# Editing a minibinder against an archaeal Snf7 family protein

The target was an Snf7 family protein from a Nitrososphaeria archaeon.

Target sequence: MQFSKMWFFKKRKEKVEVVQPLSKKIDESIGKLEVIRARLENRVKMLEARNRELFEAIVKAQLERDRDRAVVYANELAELRKMLRKAIHSELSLEGVIHRLQTAKDLDELSNVLAPLKEVLLEVGRDVKGIAPELSENISGVIDTFDEVSIQLGTFYESSILEPSLSEEAEKILTEASTIAAERAKSKLSKIEV

Starting binder, 91 residues: GIYFKSPSDKLEFRLLLSQAKGDGNPAEILDYFVDIVEIVYKNNGGDNPDVKELHSLVFELAELIADPESDEDDIQDVIAEIIELVDRLAQ

Here is the predicted structure of the unmutated complex.
């Protein structure tokens, strides 16, 4: 009786894992990435608030003629602004990954994009590690899912996985994030009457 | 020439310029330049020839970065031109 219960649990667990469709794993990854992007957006807002606080602290130190404190705050603000720009670019890159996953129409197209998207997620994970290490860990979980799906797609399609130029395709996605940022900049500049 | 209506705006301009000269990819540098255009415009108006020149160069940079076929050397050349202009305006 006890052996039969352990066998049943083992078989049921394996059957559930085998039957789970690849599209469901990708949908779950999209959902996780959307949560990660939203949490990164909130972190950006917190950094923007601290940026304003540090700027006011510099102004106050200058009014009090405390040059040493003003220099310390200015250096902290410089580092904060570097972190903020990385966070903003990473958020845009995540939007690009999510959009690309959502627009993949079938398993063949999906198999062509997972490796380049993984390269983008690796870079985002590195860039946000100092700002939000928990988000970097969550990104690693999505990367593990991409690896699992890629293996299953390779087995499913036998030799149909292309050997893409991973660095070129990852650079294209990162360039698209920069293109979006540049288009937003053009919109802001167009509102200035010169 | 340009002027600033408040010490806070002059401080922000100097901090943004320092940030734009630091390490960063072109899109990050572009964002600092847009902030510089906005604060210079706020303080001087759109009829100022220096504001017009700065706006035109920063818009050109944005167009180059938005175009994936742009040459990196062209992007760096425009960045250098903007920094030279802003440095002159900062004096």
């Amino acid at each position: 009786m006890q052996f039969s219960k352990m066998w049943f649990f083992k078989k049921r667990k394996e059957k559930v894992e085998v039957v789970q469709p690849l599209s469901k794993k990708i949908d779950e990854s999209i959902g996780k990435l959307e949560v990660i992007r939203a949490r990164l957006e909130n972190r950006v807002k917190m950094l923007e608030a601290r940026n304003r606080e540090l700027f006011e602290a510099i102004v106050k130190a200058q009014l009090e003629r405390d040059r040493d404190r003003a220099v310390v705050y200015a250096n902290e603000l410089a580092e904060l602004r570097k972190m903020l720009r990385k966070a903003i670019h990473s958020e845009l890159s995540l939007e690009g990954v999510i959009h690309r996953l959502q627009t993949a129409k079938d398993l063949d197209e999906l198999s062509n994009v997972l490796a380049p998207l993984k390269e983008v997620l690796l870079e985002v994970g590195r860039d946000v590690k100092g700002i939000a290490p928990e988000l970097s860990e969550n990104i690693s979980g999505v990367i593990d899912t991409f690896d699992e799906v890629s293996i299953q797609l390779g087995t499913f399609y036998e030799s149909s996985i292309l050997e893409p130029s991973l660095s070129e395709e990852a650079e294209k996605i990162l360039t698209e994030a920069s293109t979006i940022a540049a288009e937003r900049a053009k919109s802001k500049l167009s509102k200035i009457e010169v | 020439g340009i002027y600033f209506k408040s010490p806070s705006d002059k401080l922000e301009f100097r901090l943004l310029l320092s940030q734009a000269k630091g390490d960063g990819n072109p899109a990050e540098i572009l964002d600092y330049f847009v902030d510089i255009v906005e604060i210079v415009y706020k303080n001087n108006g759109g009829d100022n020839p220096d504001v017009k020149e700065l706006h035109s160069l920063v818009f050109e940079l944005a167009e180059l970065i938005a175009d994936p076929e742009s040459d990196e050397d062209d992007i760096q050349d425009v960045i250098a031109e903007i920094i030279e202009l802003v440095d002159r305006l900062a004096q």

All structures and binding outcomes here came from prediction, and none was measured.

## The middle helix and its neighbors

The first design changed D to E at position 31. Relative to the starting template, this seemed to leave predicted complex formation unaffected. Binder D31, on helix 2, had rested against target R85, whereas the longer E31 only grazed target A181. That R85 contact was apparently dispensable, and the template stayed.

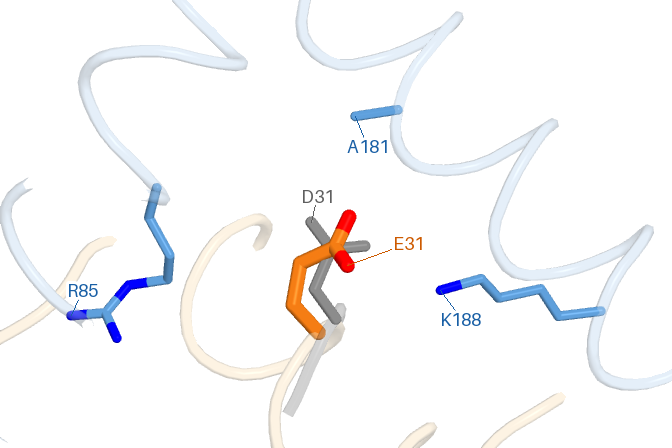
D to E at binder position 31 near target R85, A181 and K188, with the old side chain gray, the new one orange and target residues blue. Each close-up shows one of several predicted models, with close polar atoms joined by dashes; the text goes by what most predictions agree on, which may be fewer bonds.

Next came Q to E at position 19 and Y to H at position 41. The predicted effect on binding was favorable. On helix 1, E19 kept the glutamine's contacts with target A78 and R81 and added a salt bridge to R81. On helix 2, H41 lay against target I192 as the tyrosine had, and also hydrogen-bonded to the backbone of target E193. Either new polar bond could have helped. Both edits entered the template.

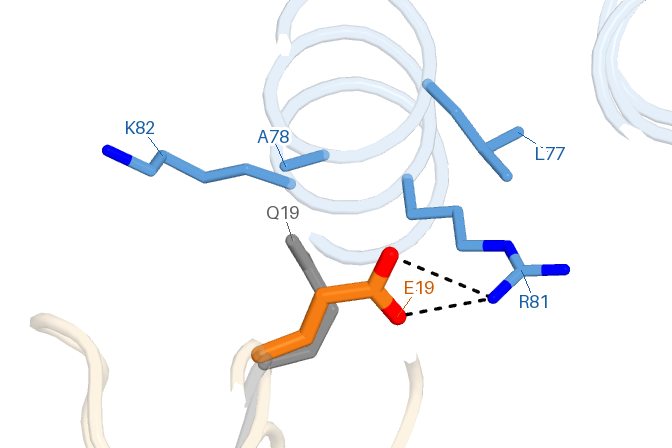
Q to E at binder position 19, with target L77, A78, R81 and K82.

A to L at position 62, on helix 3, probably lowered affinity, according to the model. The alanine had touched target K186, and the leucine reached target A185 as well. However, binder F59 and E63 lost their packing against K186, and binder L30 left target A182. Despite new salt bridges elsewhere, the larger side chain seemed to wedge its neighbors away. A62 was retained.

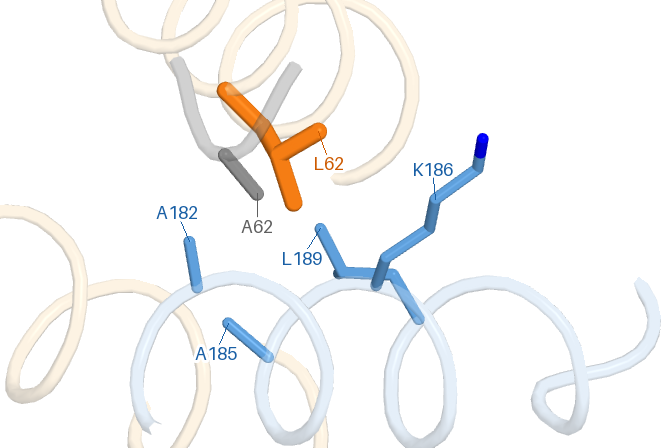
A to L at binder position 62, with target A182, A185, K186 and L189.

The variant with D to W at position 35 was predicted to bind less avidly than the template. The aspartate on helix 2 had formed a salt bridge with target R85. The uncharged tryptophan leaned on target R81 instead, while binder E19 lost its hold on R81 and binder L11 left target F55. Giving up two salt bridges for one bulky contact likely explained the decline, and the edit was dropped.

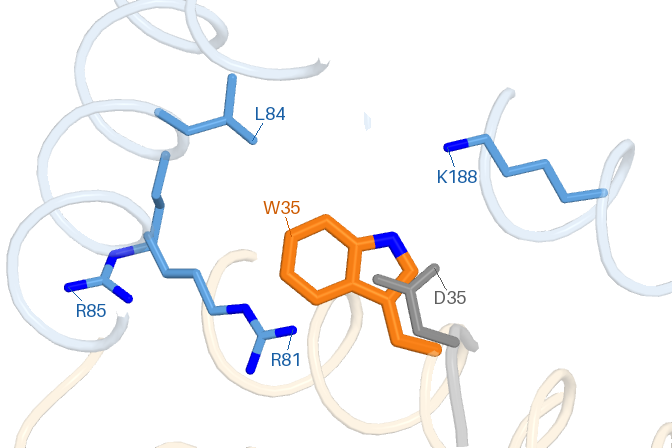
D to W at binder position 35, with target R81, L84, R85 and K188.

## Helix 1 and the flanks of the interface

L to A at position 15 sharply reduced predicted binding. The leucine on helix 1 had sat against target F55, and with alanine the binder could not be placed reliably on the target. A methyl group was presumably too small to cover that aromatic ring. L15 stayed.

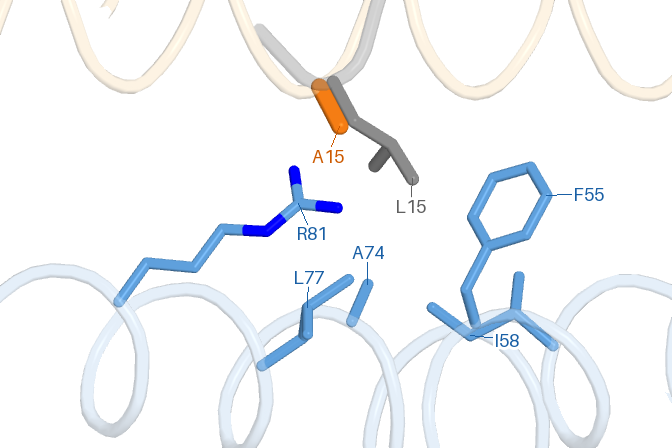
L to A at binder position 15, overlaid on the template's pose, with target F55, I58, A74, L77 and R81.

Compared with the template, E to N at position 19 plus A to Q at position 66 seemed to disfavor the modelled complex. The shorter, neutral N19 lost the salt bridge to target R81 and scarcely reached it or target A78. On helix 3, Q66 kept the alanine's contact with target E183 and added hydrogen bonds to target T179, E183 and K186. These may have been too little to offset the lost charge pair, though the edits were not separated. Neither was kept.

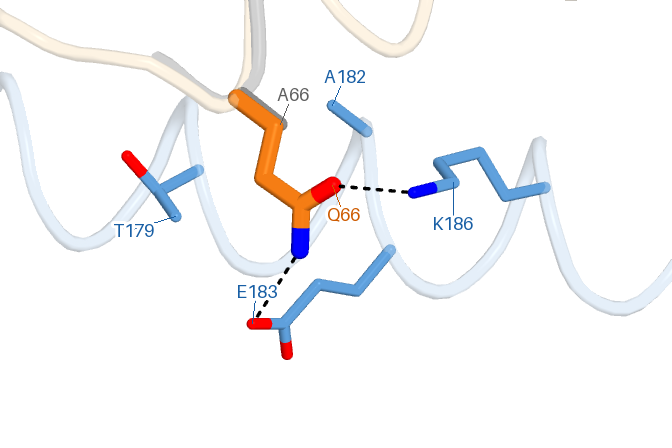
A to Q at binder position 66, with target T179, A182, E183 and K186.

For S to V at position 8 with H to D at position 41, the computed effect was unfavorable. V8, on helix 1, added target V59 to the serine's contact with target F55. D41 still touched target I192 but lost the backbone hydrogen bond to target E193. An aspartate could not donate that bond and might also have been repelled by E193, although the valine could have shared the blame. The template was unchanged.

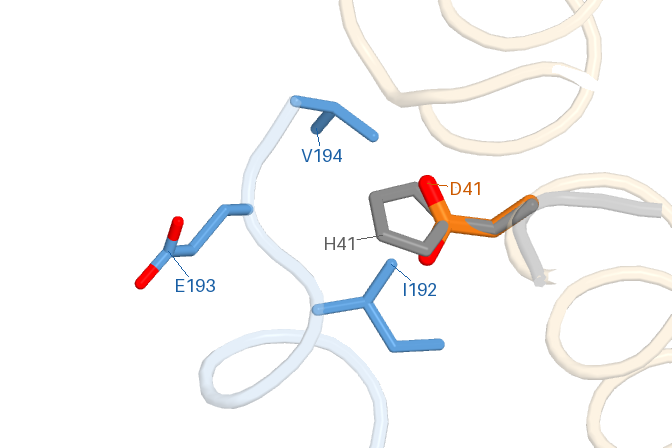
H to D at binder position 41, with target I192, E193 and V194.

The model indicated that S to A at position 8, with E to D at position 19, probably lowered affinity. A8 touched target F55 just as the serine had. D19 preserved the salt bridge to target R81 but no longer nestled against that residue or target A78, and binder L11 lost target Q62. This suggested that reach mattered at position 19 alongside charge, with the alanine's share unknown. Both edits were discarded.

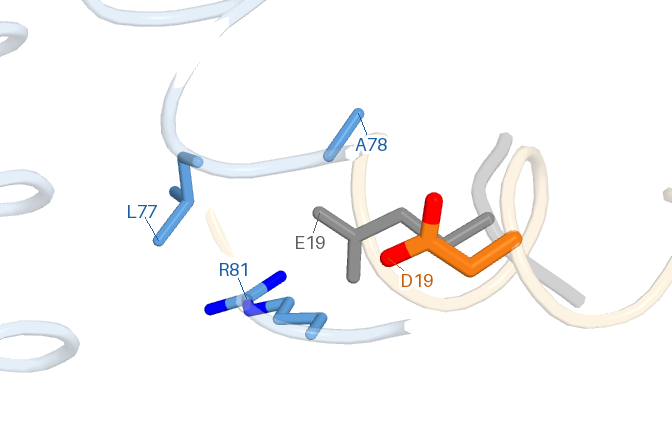
E to D at binder position 19, with target L77, A78 and R81.

The design with E to H at position 12 and L to M at position 15 was expected to bind more weakly than the template. On helix 1, H12 stayed against target F55 but lost the glutamate's salt bridge to target R81. M15 moved off F55 toward target I58, A74 and L77. Binder L11 also left F55, and binder E19 left R81. The pair seemed to loosen both attachment points of this helix, and was not kept.

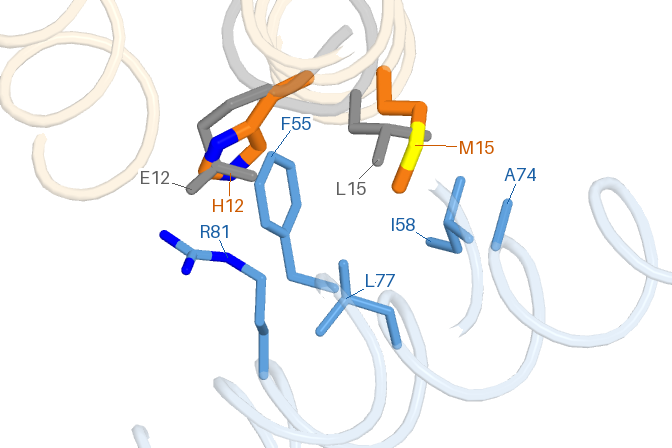
L to M at binder position 15 and E to H at 12, with target F55, I58, A74, L77 and R81.

## Helices 2 and 3

Together, D to Q at position 31 and A to W at position 62 greatly reduced predicted binding. D31 had touched target R85 and A62 target K186, but the variant gave no dependable arrangement of the two chains. Since position 31 had tolerated glutamate while leucine at 62 had already hurt, crowding by the tryptophan was the likelier cause. The template stood.

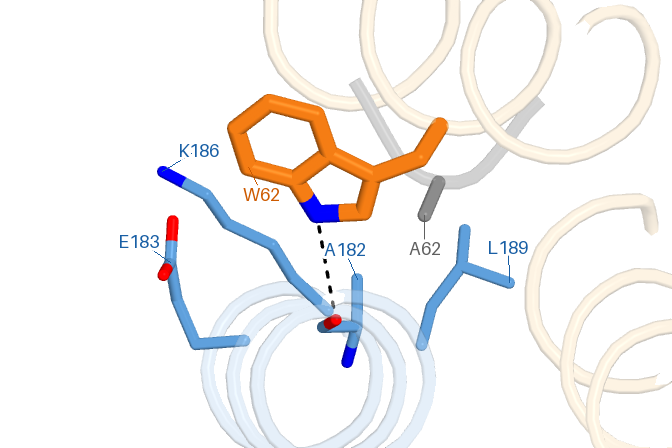
A to W at binder position 62, with target A182, E183, K186 and L189.

Relative to the template, A to I at position 66 seemed to favor complex formation in the prediction. The alanine had touched only target E183, whereas isoleucine also reached target A182 and K186. Salt bridges appeared from binder E63 to target K186 and from binder D35 to target K188, though binder E19 lost its packing against target R81. The branched side chain plausibly filled spare room along the nonpolar stems of the target's charged residues. I66 joined the template.

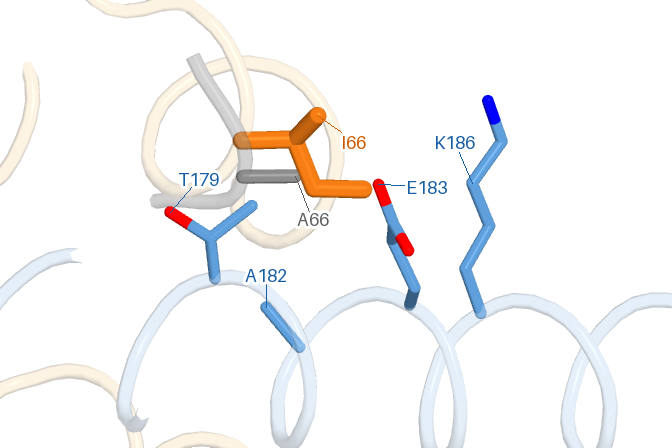
A to I at binder position 66, with target T179, A182, E183 and K186.

A to L at position 27 with Y to H at position 32, both on helix 2, had an unfavorable predicted effect. L27 extended the alanine's contact with target S178 to A181 and A182. H32 stayed against target R85, like the tyrosine, and added a hydrogen bond to it. Meanwhile binder D35 lost its R85 salt bridge and binder E19 left target A78. Those losses may have outweighed the local gains, and neither edit was carried forward.

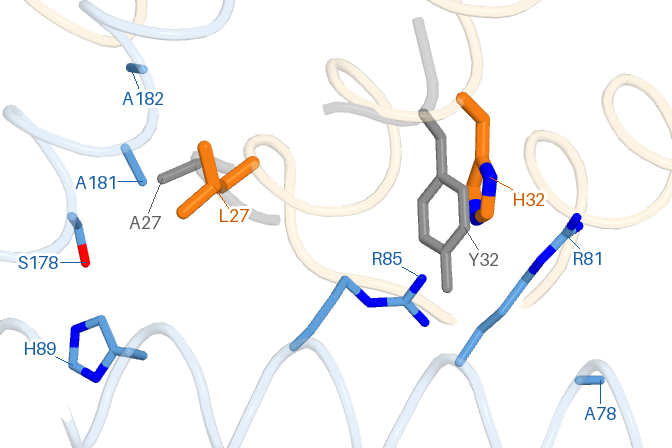
A to L at binder position 27 and Y to H at 32, with target A78, R81, R85, H89, S178, A181 and A182.

E to F at position 28, with N to H at position 48, probably boosted affinity in the model. In the template, E28 on helix 2 had only brushed target R85 and K86. F28 lay against both and against target H89, as suits a flat ring among long basic side chains. Binder D31 gained a salt bridge to R85, and binder H55 a hydrogen bond to the backbone of target I192. Position 48, in a loop, made no lasting target contact with either residue, so F28 was the likelier contributor, though it was not tested alone. Both entered the template.

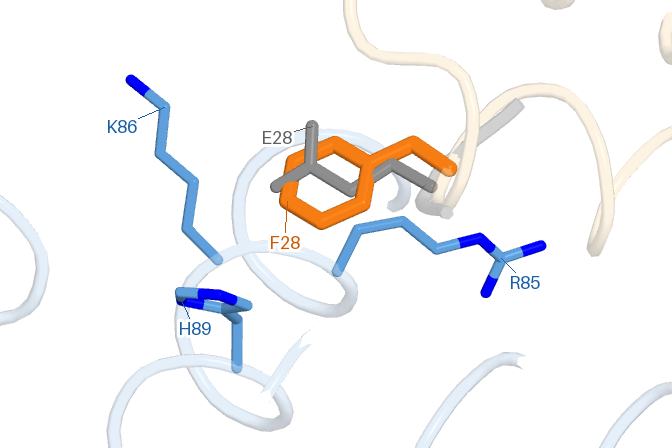
E to F at binder position 28, with target R85, K86 and H89.

## The F55 patch and the target's C-terminal helix

The variant with E to K at position 12 and L to Y at position 15 was predicted to bind far less avidly than the template. K12 still touched target F55 but paired with target E56 in place of R81. Y15 kept the F55 contact and added target L77, yet binder S8 and L11 came off F55, and L11 off target I58. Charge reversal and a bulkier ring together seemed to shift helix 1 out of its seat. Both were dropped.

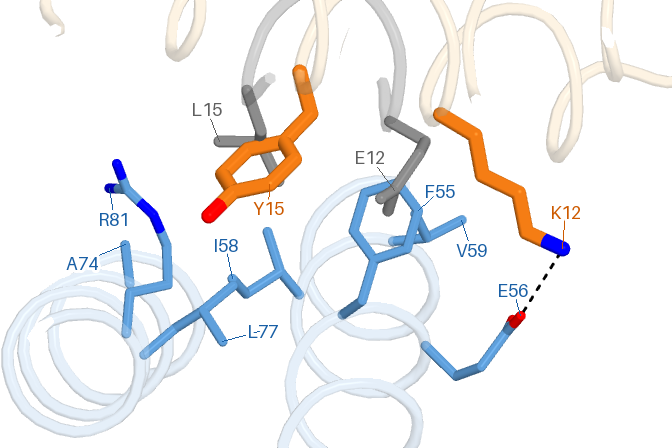
L to Y at binder position 15 and E to K at 12, with target F55, E56, I58, V59, A74, L77 and R81.

A to V at position 27 with V to T at position 58 essentially left predicted binding as it was. V27 touched target S178 as the alanine had, and T58, on helix 3, kept the valine's contact with target L189. These modest swaps apparently preserved the fit, and the template was retained.

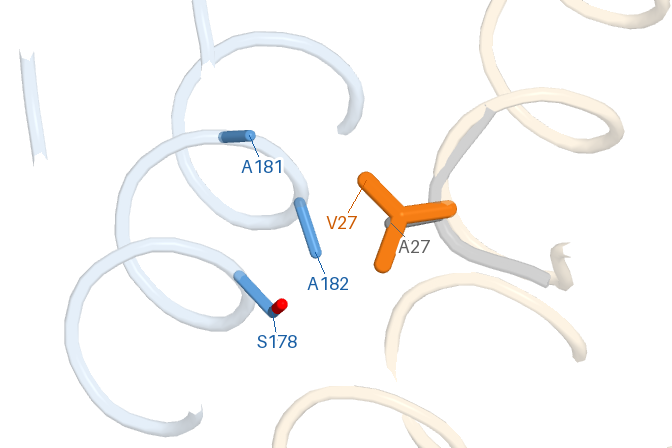
A to V at binder position 27, with target S178, A181 and A182.

## What the target wants from a binder

The best design carried Q to E at 19, E to F at 28, Y to H at 41, N to H at 48 and A to I at 66. It was predicted to bind far better than the start, with a confidently modelled interface.

Final sequence: GIYFKSPSDKLEFRLLLSEAKGDGNPAFILDYFVDIVEIVHKNNGGDHPDVKELHSLVFELAELIIDPESDEDDIQDVIAEIIELVDRLAQ

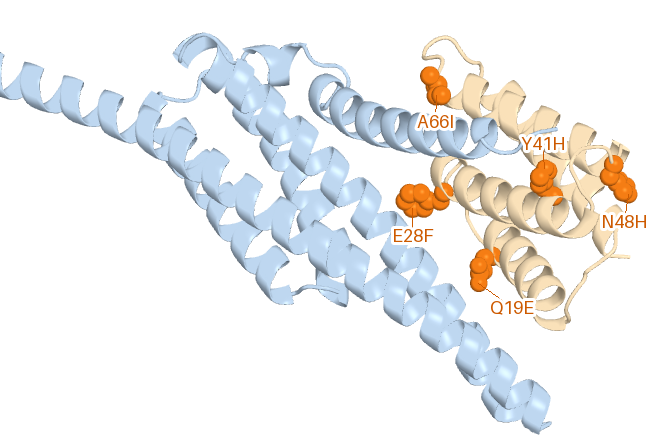
The final complex, with the target pale blue, the binder pale orange and side chains that differ from the start as orange spheres.

The predictions favored leucine at binder position 15, beside L11, covering target F55. They favored glutamates at binder 12 and 19 facing target R81, and aspartate at 35 facing target R85. Along the target's C-terminal helix they favored a small alanine at binder 62 and a larger hydrophobic isoleucine at 66, with binder H55, V58 and F59 around target L189. An aromatic ring at binder 28 and a histidine hydrogen bond from 41 also appeared helpful, though each arrived with a second edit.

The predictions argued against shrinking binder position 15, enlarging 62 or putting tryptophan at 35. Paired edits also cautioned against shortening E19, removing the negative charge at 12 or placing one at 41. Extra contacts at an edited residue generally did not pay when established packing and salt bridges were lost elsewhere.